# Mutating a minibinder against an AIM24 family protein

The target was an AIM24 family protein from Bacteroidota, possibly a single domain of it.

Target sequence: MATITLEALGAETGTFLSHAFDKVWLQNGVQGEGEMFILQQLPNQRVALACLGAETGKFLSHAFGNVGLQNGIQGEGEEWIMIDHGSGNVSFNCAGAEVGKTLSHAFGNVGLQNGYQGLGELWAMANV

Starting binder sequence: NNFEPKTPEGRKALDDLQEQKRLWERLAASEDEDEQEDLMDQAFDLGIKLHKMFDDLSEEERAELDKAAEAFREFNEAWAARFQ

Predicted complex (target, then binder):
């Protein structure tokens, strides 16, 4: 399992996927463990993103049609399909009920976008 | 920022972004844990709503809204330092 950061590309470049207070947002820079995830490999070429720090035990989730945090992997709502776009850049498609949607950043916020539209769904992944 | 929306959707998005900024500013100034939690919930709810507006906006409106959102990022850094 690798410890990673995820930097938003495009208009939100310089901000990182972050977790705190049971929420997910874009944090300016890597400030600590709040911007760190453990990338867990799952069956069927899926991945989970486990929070570090204060949100340890929680996972990035799309279970409610929005991006949030879930205690543990409860089902496909915490499962993602990571697509390698080269040069360290990745996107994350939802599994399960939200299939067809992609982890996205827009207007300084994190959410789900229908399909892969461009830089708003692209993240620079780095090992910590 | 000199974004002047020409559509109801653009106006709504700018208004929501400005309200989210005000909520973050209030959160940074708050010393009451219950108030902080409430402001956080409101700010994140607006974030979800703003992101969902993406498909309703033109490319020009998206670009202008991106510029407006960028102005908020310096505040985010100061807020994050408070909780490190």
């Amino acid at each position: 399992m690798a410890t990673i950061t995820l930097e938003a590309l495009g208009a939100e470049t310089g901000t990182f996927l972050s977790h705190a207070f049971d929420k997910v947002w874009l944090q300016n820079g890597v400030q600590g463990e709040g911007e760190m995830f453990i990338l867990q490999q799952l069956p069927n070429q899926r991945v989970a993103l486990a929070c570090l720090g204060a949100e340890t035990g929680k996972f990035l989730s799309h279970a409610f049609g929005n991006v949030g945090l879930q205690n543990g992997i409860q089902g496909e709502g915490e499962e993602w399909i990571m697509i390698d776009h080269g040069s360290g850049n990745v996107s994350f498609n939802c599994a399960g009920a939200e299939v067809g949607k992609t982890l996205s950043h827009a207007f300084g916020n994190v959410g789900l976008q229908n399909g892969y539209q461009g830089l708003g769904e692209l993240w620079a992944m780095a090992n910590v | 920022n000199n974004f002047e929306p020409k559509t109801p959707e653009g106006r709504k998005a700018l208004d929501d972004l400005q309200e989210q900024k005000r909520l973050w500013e209030r959160l940074a100034a708050s010393e009451d844990e219950d108030e902080q939690e409430d402001l956080m919930d409101q700010a994140f709810d607006l974030g979800i709503k703003l992101h969902k507006m993406f498909d309703d906006l033109s490319e020009e409106e998206r670009a202008e809204l991106d510029k407006a959102a960028e102005a908020f990022r310096e505040f985010n850094e100061a807020w994050a330092a408070r909780f490190q």

All structures and binding changes described here were predicted by computation, not measured.

## Round 1: H51→M

The predicted effect of H51→M was favorable for binding. On binder helix 2, histidine had hydrogen-bonded to target S104 and rested against the strands around it. Methionine gave up that bond and the L112 contact but reached target N109 and Q113, with a backbone hydrogen bond to the latter. Nearby, binder D55 gained a bond to target Q117. A flexible, nonpolar chain may fit this surface better than a polar ring. The variant became the current lead.

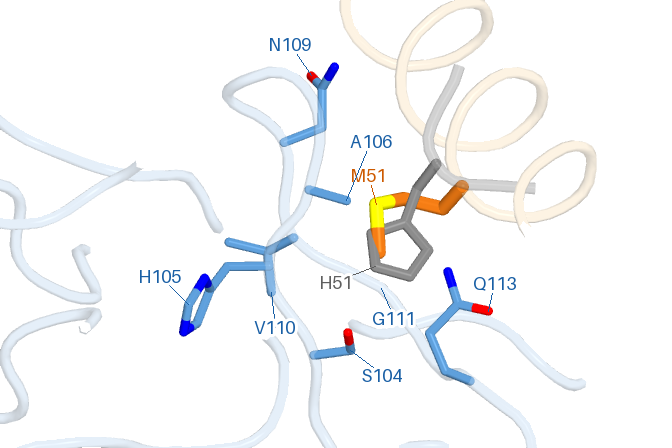
H51→M (old side chain gray, new one orange) with target residues in blue, including S104, N109 and Q113. These views use one predicted model apiece and draw its polar contacts as dashes; the discussion ignores those that don't recur across predictions.

## Round 2: M51→L + R73→H

Our model suggested that M51→L + R73→H hindered recognition of the target. Leucine, shorter and branched, kept the backbone bond to target Q113 but no longer reached S104 or H105. On helix 3, R73 had brushed target A11, E12, T13, T15 and N28, whereas histidine brushed only N28. Lost reach at either position could explain the decline, and the pair was dropped.

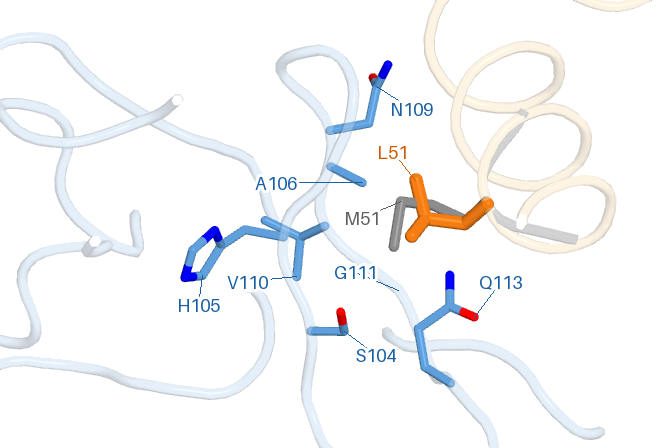
M51→L with target S104, H105, A106 and Q113.

## Round 3: Q20→N + F54→M

As a result of Q20→N + F54→M, predicted affinity decreased sharply. In the current lead, Q20 on helix 1 hydrogen-bonded to target N109, while F54 on helix 2 lay against target A106, F107, Q113 and Q117. The variant could not be placed reliably, so any cost of the shorter amide or the missing ring remained conjecture. Neither mutation was kept.

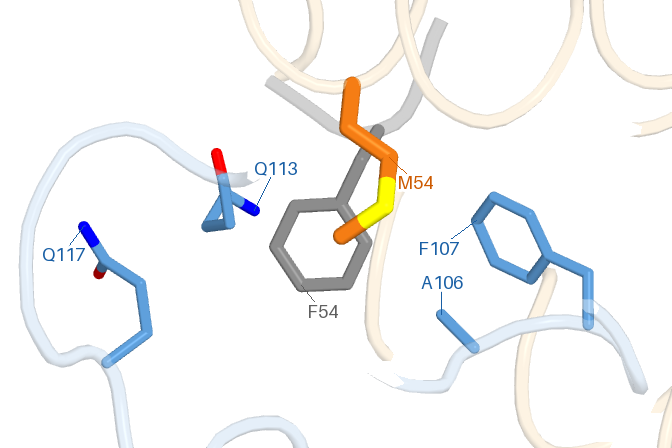
F54→M with target A106, F107, Q113 and Q117.

## Round 4: L65→M + D66→E

For L65→M + D66→E, the computed binding outlook was likely positive. Both positions lie on helix 3, facing target F107, which methionine contacted as leucine had. Glutamate retained aspartate's contacts, including a hydrogen bond to the F107 backbone, and added target A106, although it still sat near the like charge of target E12. The longer side chains may have enclosed F107 more snugly, but neither was tested alone. Both entered the current lead.

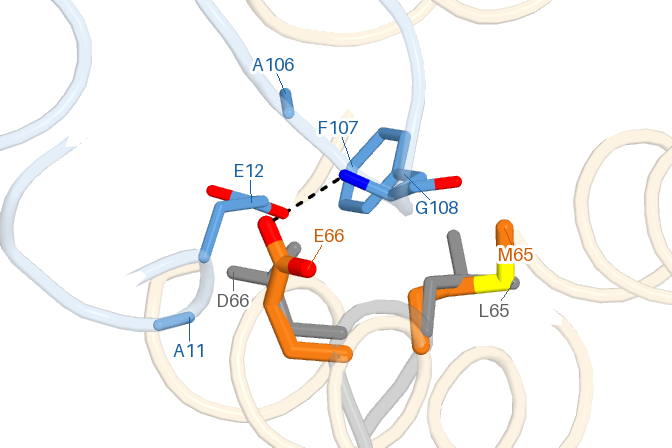
L65→M + D66→E with target A11, E12, A106 and F107.

## Round 5: I48→F

I48→F yielded a binder predicted to grip the target about as firmly as the current lead. Isoleucine on helix 2 touched target loop residue N66, and phenylalanine extended the contact to G65. Binder Q77's future site, then E77, gained a hydrogen bond to target N28 as R73 lost one. Extra bulk seemed tolerated without being useful, and I48 was retained.

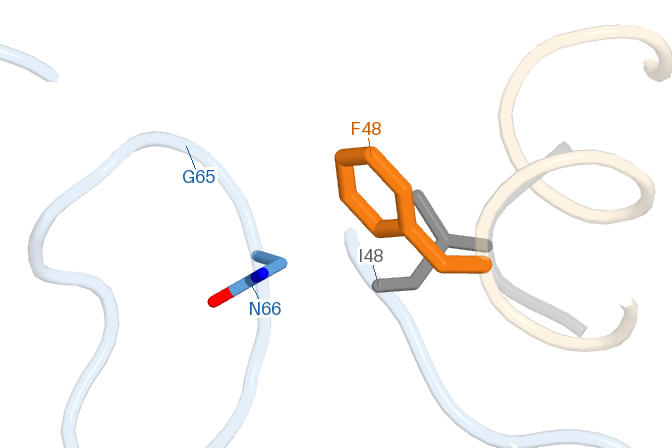
I48→F with target G65 and N66.

## Round 6: I48→S + D55→L

Introduced into the binder, I48→S + D55→L severely compromised the modelled affinity. Serine replaced a nonpolar contact with target N66 by a hydrogen bond. D55, on helix 2, had hydrogen-bonded to target N114 and Q117, whereas leucine, lacking polar side-chain atoms, merely leaned on Q113 and N114. Binder M51 also lost its hold on Q113. Disruption of this polar network was a plausible cause, though serine may have contributed. The pair was discarded.

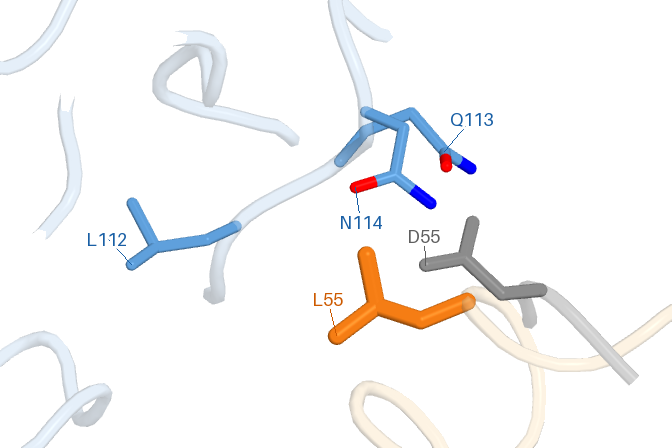
D55→L with target L112, Q113 and N114, the old binder laid onto the new pose.

## Round 7: L17→K + K52→R

The predicted effect of L17→K + K52→R was neutral. L17 on helix 1 had only grazed target F107, and K52 on helix 2 had no consistent partner. The new lysine and arginine hydrogen-bonded to the backbones of target F107 and G65, respectively, while binder R73 lost its bond to target N28. Bonds from long, mobile side chains may barely repay the cost of ordering them. The current lead stood.

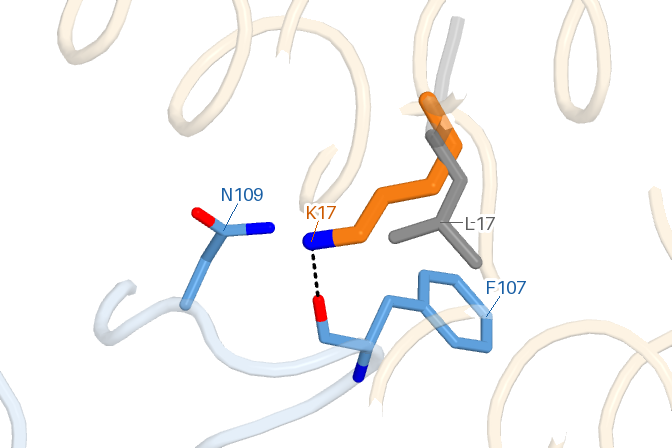
L17→K with target F107 and N109.

## Round 8: F54→M + D55→T

Our model suggested that F54→M + D55→T greatly hindered recognition. Methionine kept phenylalanine's contacts with target A106 and F107 but missed Q113. Threonine only skimmed Q113 and made neither of aspartate's bonds to target N114 and Q117. Binder M51 also stopped packing against Q113. As in round 6, the loss coincided with a looser hold on this strand, and the mutations were set aside.

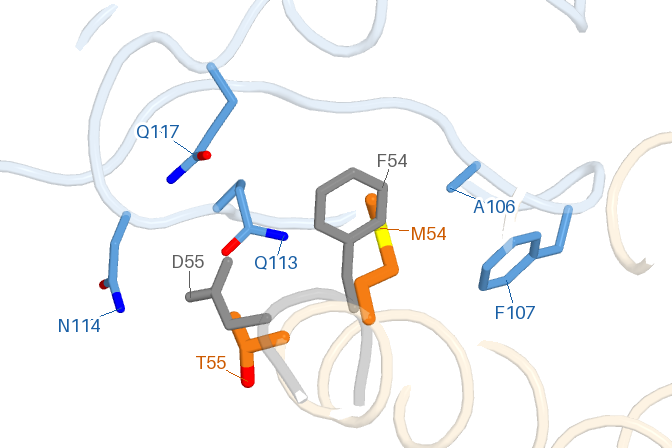
F54→M + D55→T with target F107, Q113, N114 and Q117.

## Round 9: Q20→F + M65→E

With Q20→F + M65→E, predicted affinity fell steeply, and no dependable binding arrangement emerged. Phenylalanine could not supply glutamine's hydrogen bond to target N109, and glutamate put a charge where methionine had met the ring of target F107. Either mismatch might have been responsible. Neither mutation was carried forward.

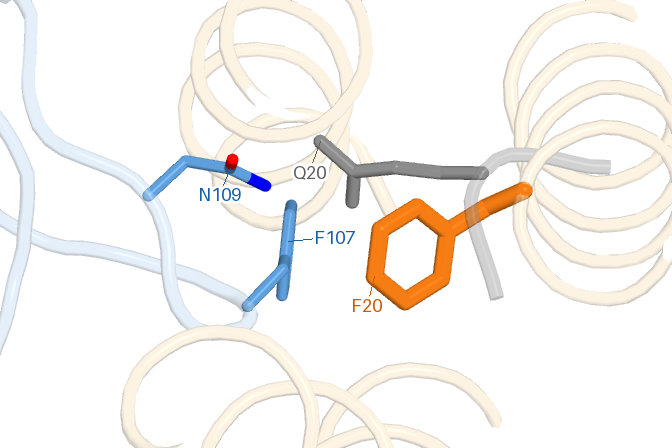
Q20→F with target F107 and N109, the variant laid onto the earlier design's pose.

## Round 10: Q20→S

For Q20→S alone, the computed binding outlook was strongly negative. Serine made no lasting contact with the target, so the bond to N109 disappeared, as did that between binder D55 and target Q117. A new bond from binder N76 to the target N28 backbone did not compensate. Together with the asparagine and phenylalanine variants, this suggested that position 20 needed both glutamine's length and its polar tip. Q20 was kept.

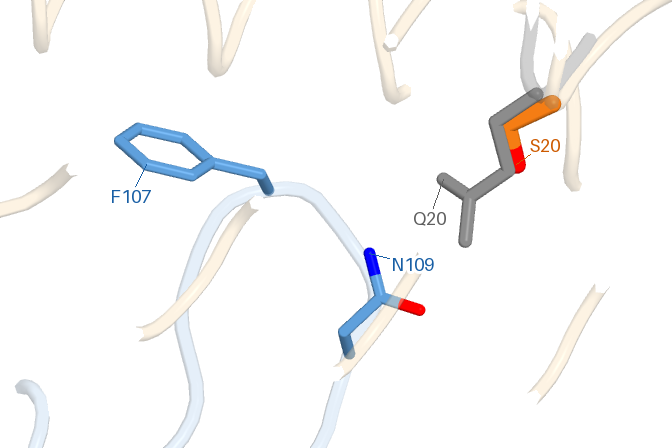
Q20→S with target F107 and N109.

## Round 11: E66→P + Q84→E

E66→P + Q84→E yielded a binder expected to grip far less firmly than the current lead. Proline lost glutamate's contacts with target A11 and A106 and its bond to the F107 backbone, leaving only a glancing touch on F107. It may also have distorted helix 3. At the binder's C terminus, glutamate lost the contact Q84 had made with target Q31. Both were rejected.

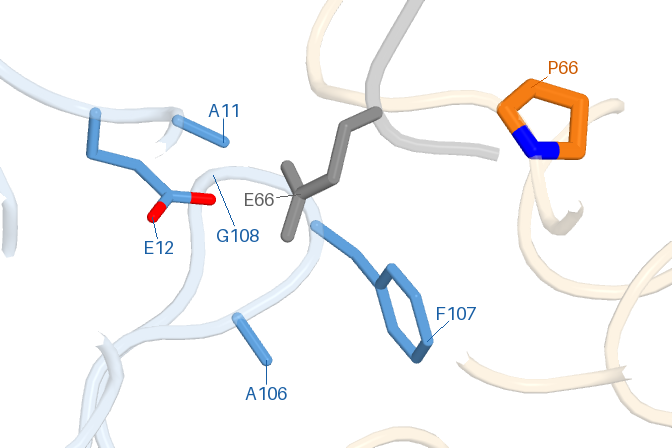
E66→P with target A11, E12, A106 and F107.

## Round 12: E66→K + R73→E

Once E66→K + R73→E was introduced, the modelled affinity was badly compromised, and the binder's placement became uncertain. Lysine might have been expected to suit target E12, but it displaced a glutamate that bonded to the target F107 backbone. Meanwhile, R73→E put a negative charge where arginine had lain against E12 and bonded to the target A11 backbone. The two charge reversals could not be assessed separately, and neither was adopted.

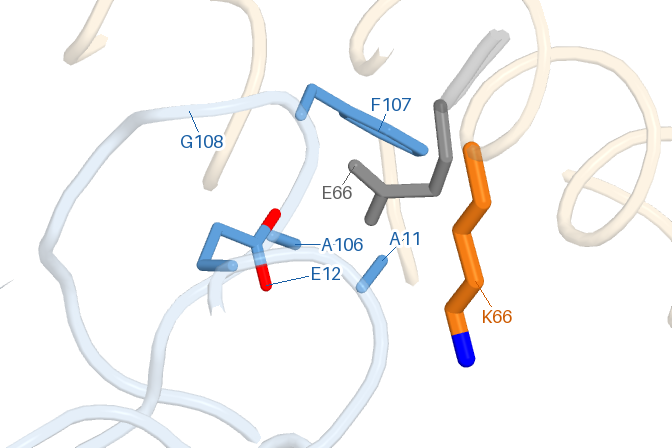
E66→K with target A11, E12, A106 and F107.

## Round 13: M51→N + F72→L

The predicted effect of M51→N + F72→L was highly unfavorable, again without a trustworthy complex. Asparagine is short and polar, and probably could not cover the target surface from S104 to Q113 as methionine had. F72, on helix 3, had no regular target contact, but shrinking it could have disturbed the binder's own packing. The current lead was unchanged.

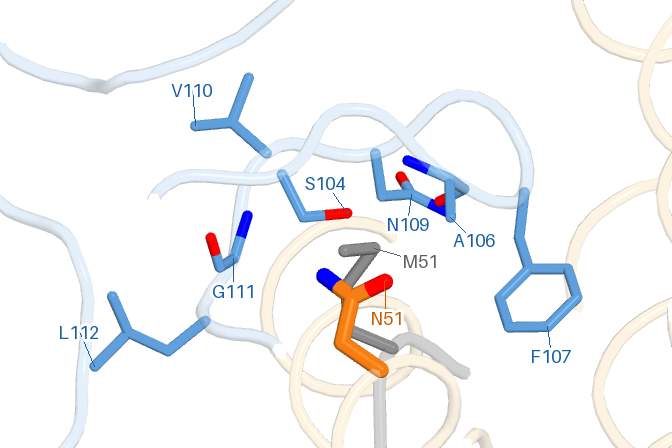
M51→N with target S104, A106, N109, V110 and G111.

## Round 14: E77→Q + A80→F

Our model suggested that E77→Q + A80→F enhanced recognition. Late in helix 3, E77 had simply rested against target N28. Glutamine, which can donate as well as accept hydrogen bonds, bonded to target Q27 and the backbones of L26 and N28. A80 had scarcely reached Q27, whereas phenylalanine settled against target W25, which binder W79 ceased to contact. Binder R73 also gained a salt bridge with target E12. Strand hydrogen bonding and aromatic packing may both have helped, and the pair joined the current lead.

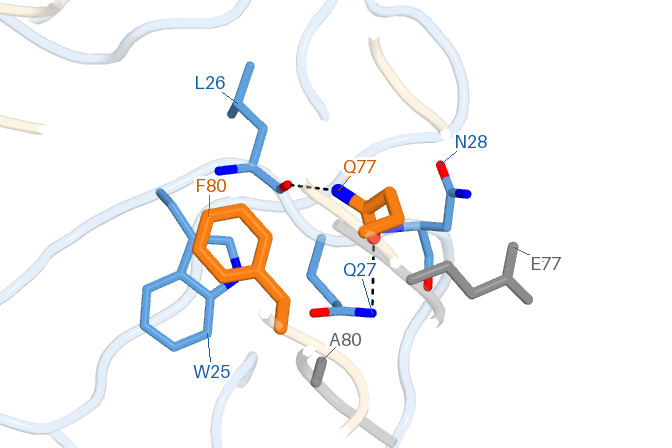
E77→Q + A80→F with target W25, L26, Q27 and N28.

## Round 15: A68→K + N76→R

As a result of A68→K + N76→R, predicted affinity increased. Neither helix 3 position had engaged the target consistently, and K68 still did not. R76, however, formed a salt bridge with target E12, which was no longer close to binder E66. Better charge matching was the likeliest explanation, although an indirect effect of lysine could not be excluded. Both mutations were carried forward.

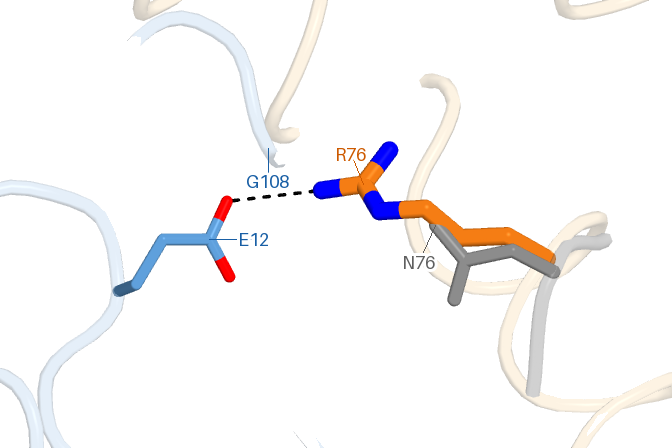
N76→R with target E12 and G108.

## Round 16: K52→F

For K52→F, the computed binding outlook was likely neutral. Lysine and phenylalanine each made only marginal contact with target G65, and a new contact between binder L50 and target F107 brought no evident gain. As round 7 had also suggested, position 52 appeared permissive. The mutation was not kept.

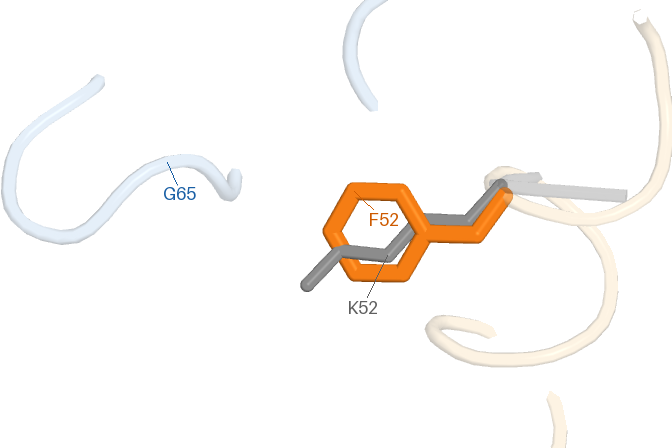
K52→F with target G65.

## Round 17: F54→S

F54→S yielded a binder predicted to grip less firmly than the current lead. Serine still touched target F107 and hydrogen-bonded to Q113, but lost A106 and Q117, while binder M51 lost its backbone bond to Q113. Binder L50 and D55 made new contacts with target F107 and N114, respectively. These apparently could not replace the ring's broad coverage, so F54 stayed. The decline was milder than in either F54→M pair, hinting that the partner mutations had mattered there.

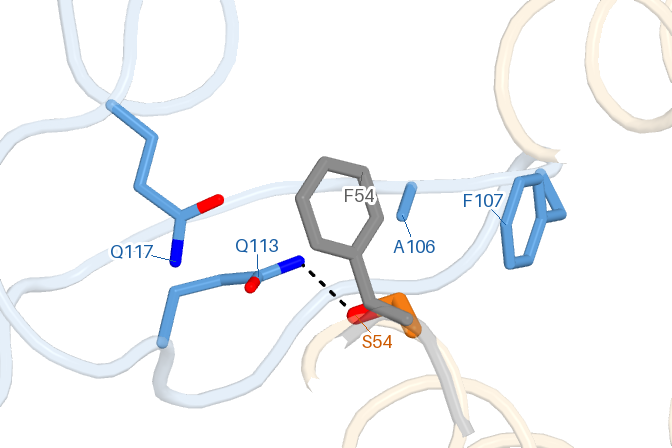
F54→S with target A106, F107, Q113 and Q117.

## Round 18: I48→N + R73→E

Introduced together, I48→N + R73→E severely compromised the modelled affinity. Asparagine preserved the contact with target N66, but glutamate lost arginine's bond to the target A11 backbone and its salt bridge with E12. The R76 bridge also vanished, binder E66 again lay near E12, and binder F83 left target W25. Charge repulsion was a plausible cause, consistent with round 12, although R73→E was never tested alone. The pair was dropped.

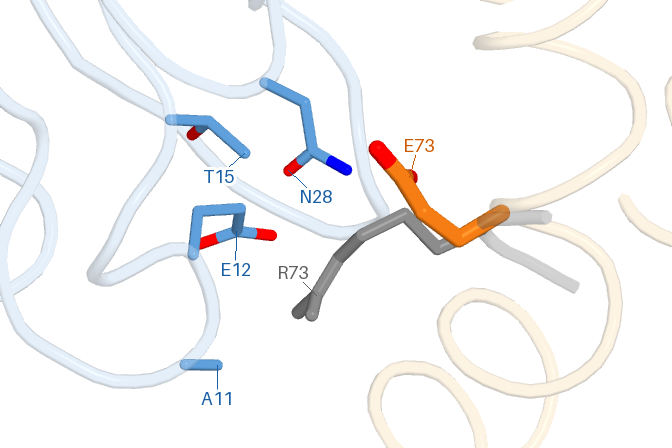
R73→E with target A11, E12, T15 and N28.

## The resulting design and the target's preferences

The best design overall came from round 15 and carried H51→M + L65→M + D66→E + A68→K + N76→R + E77→Q + A80→F. It was predicted to bind far better than the starting binder, with a confidently modelled interface.

Final binder sequence: NNFEPKTPEGRKALDDLQEQKRLWERLAASEDEDEQEDLMDQAFDLGIKLMKMFDDLSEEERAEMEKKAEAFREFRQAWFARFQ

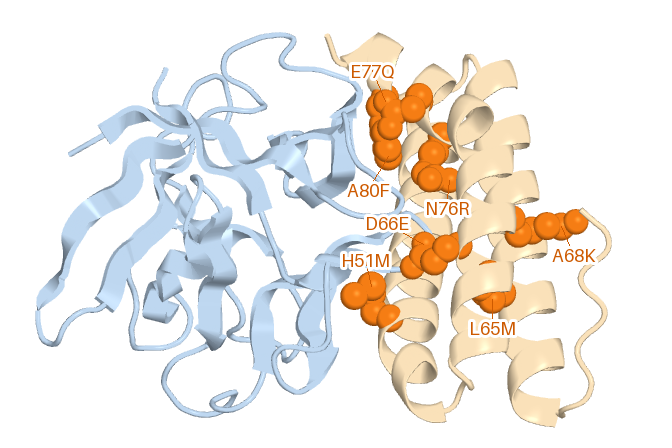
The whole final complex, with the target pale blue, the binder pale orange and side chains that differ from the start as orange spheres.

Single mutations gave the clearest guidance. The predictions favored glutamine at binder position 20 to reach target N109, methionine at 51 to span the strands from target S104 to Q113, and an aromatic ring at 54 beside target F107 and Q113.

On the less direct evidence of paired mutations, they favored a hydrogen-bonding aspartate at binder position 55 for target N114 and Q117, and M65 and E66 around target F107. Further along helix 3, they favored arginines at 73 and 76 facing target E12, glutamine at 77 along target L26 to N28, and phenylalanine at 80 against target W25. Binder M40, F44 and F83 covered target F21 and W25, and binder D41 paired with target K23, but these positions were never varied.

Extra aromatic bulk at 48 or 52 brought no predicted benefit. The predictions argued against shortening the side chains at 20, 51 or 54, removing the carboxylate at 55, placing a charge at 65 or proline at 66, and presenting more negative charge to target E12.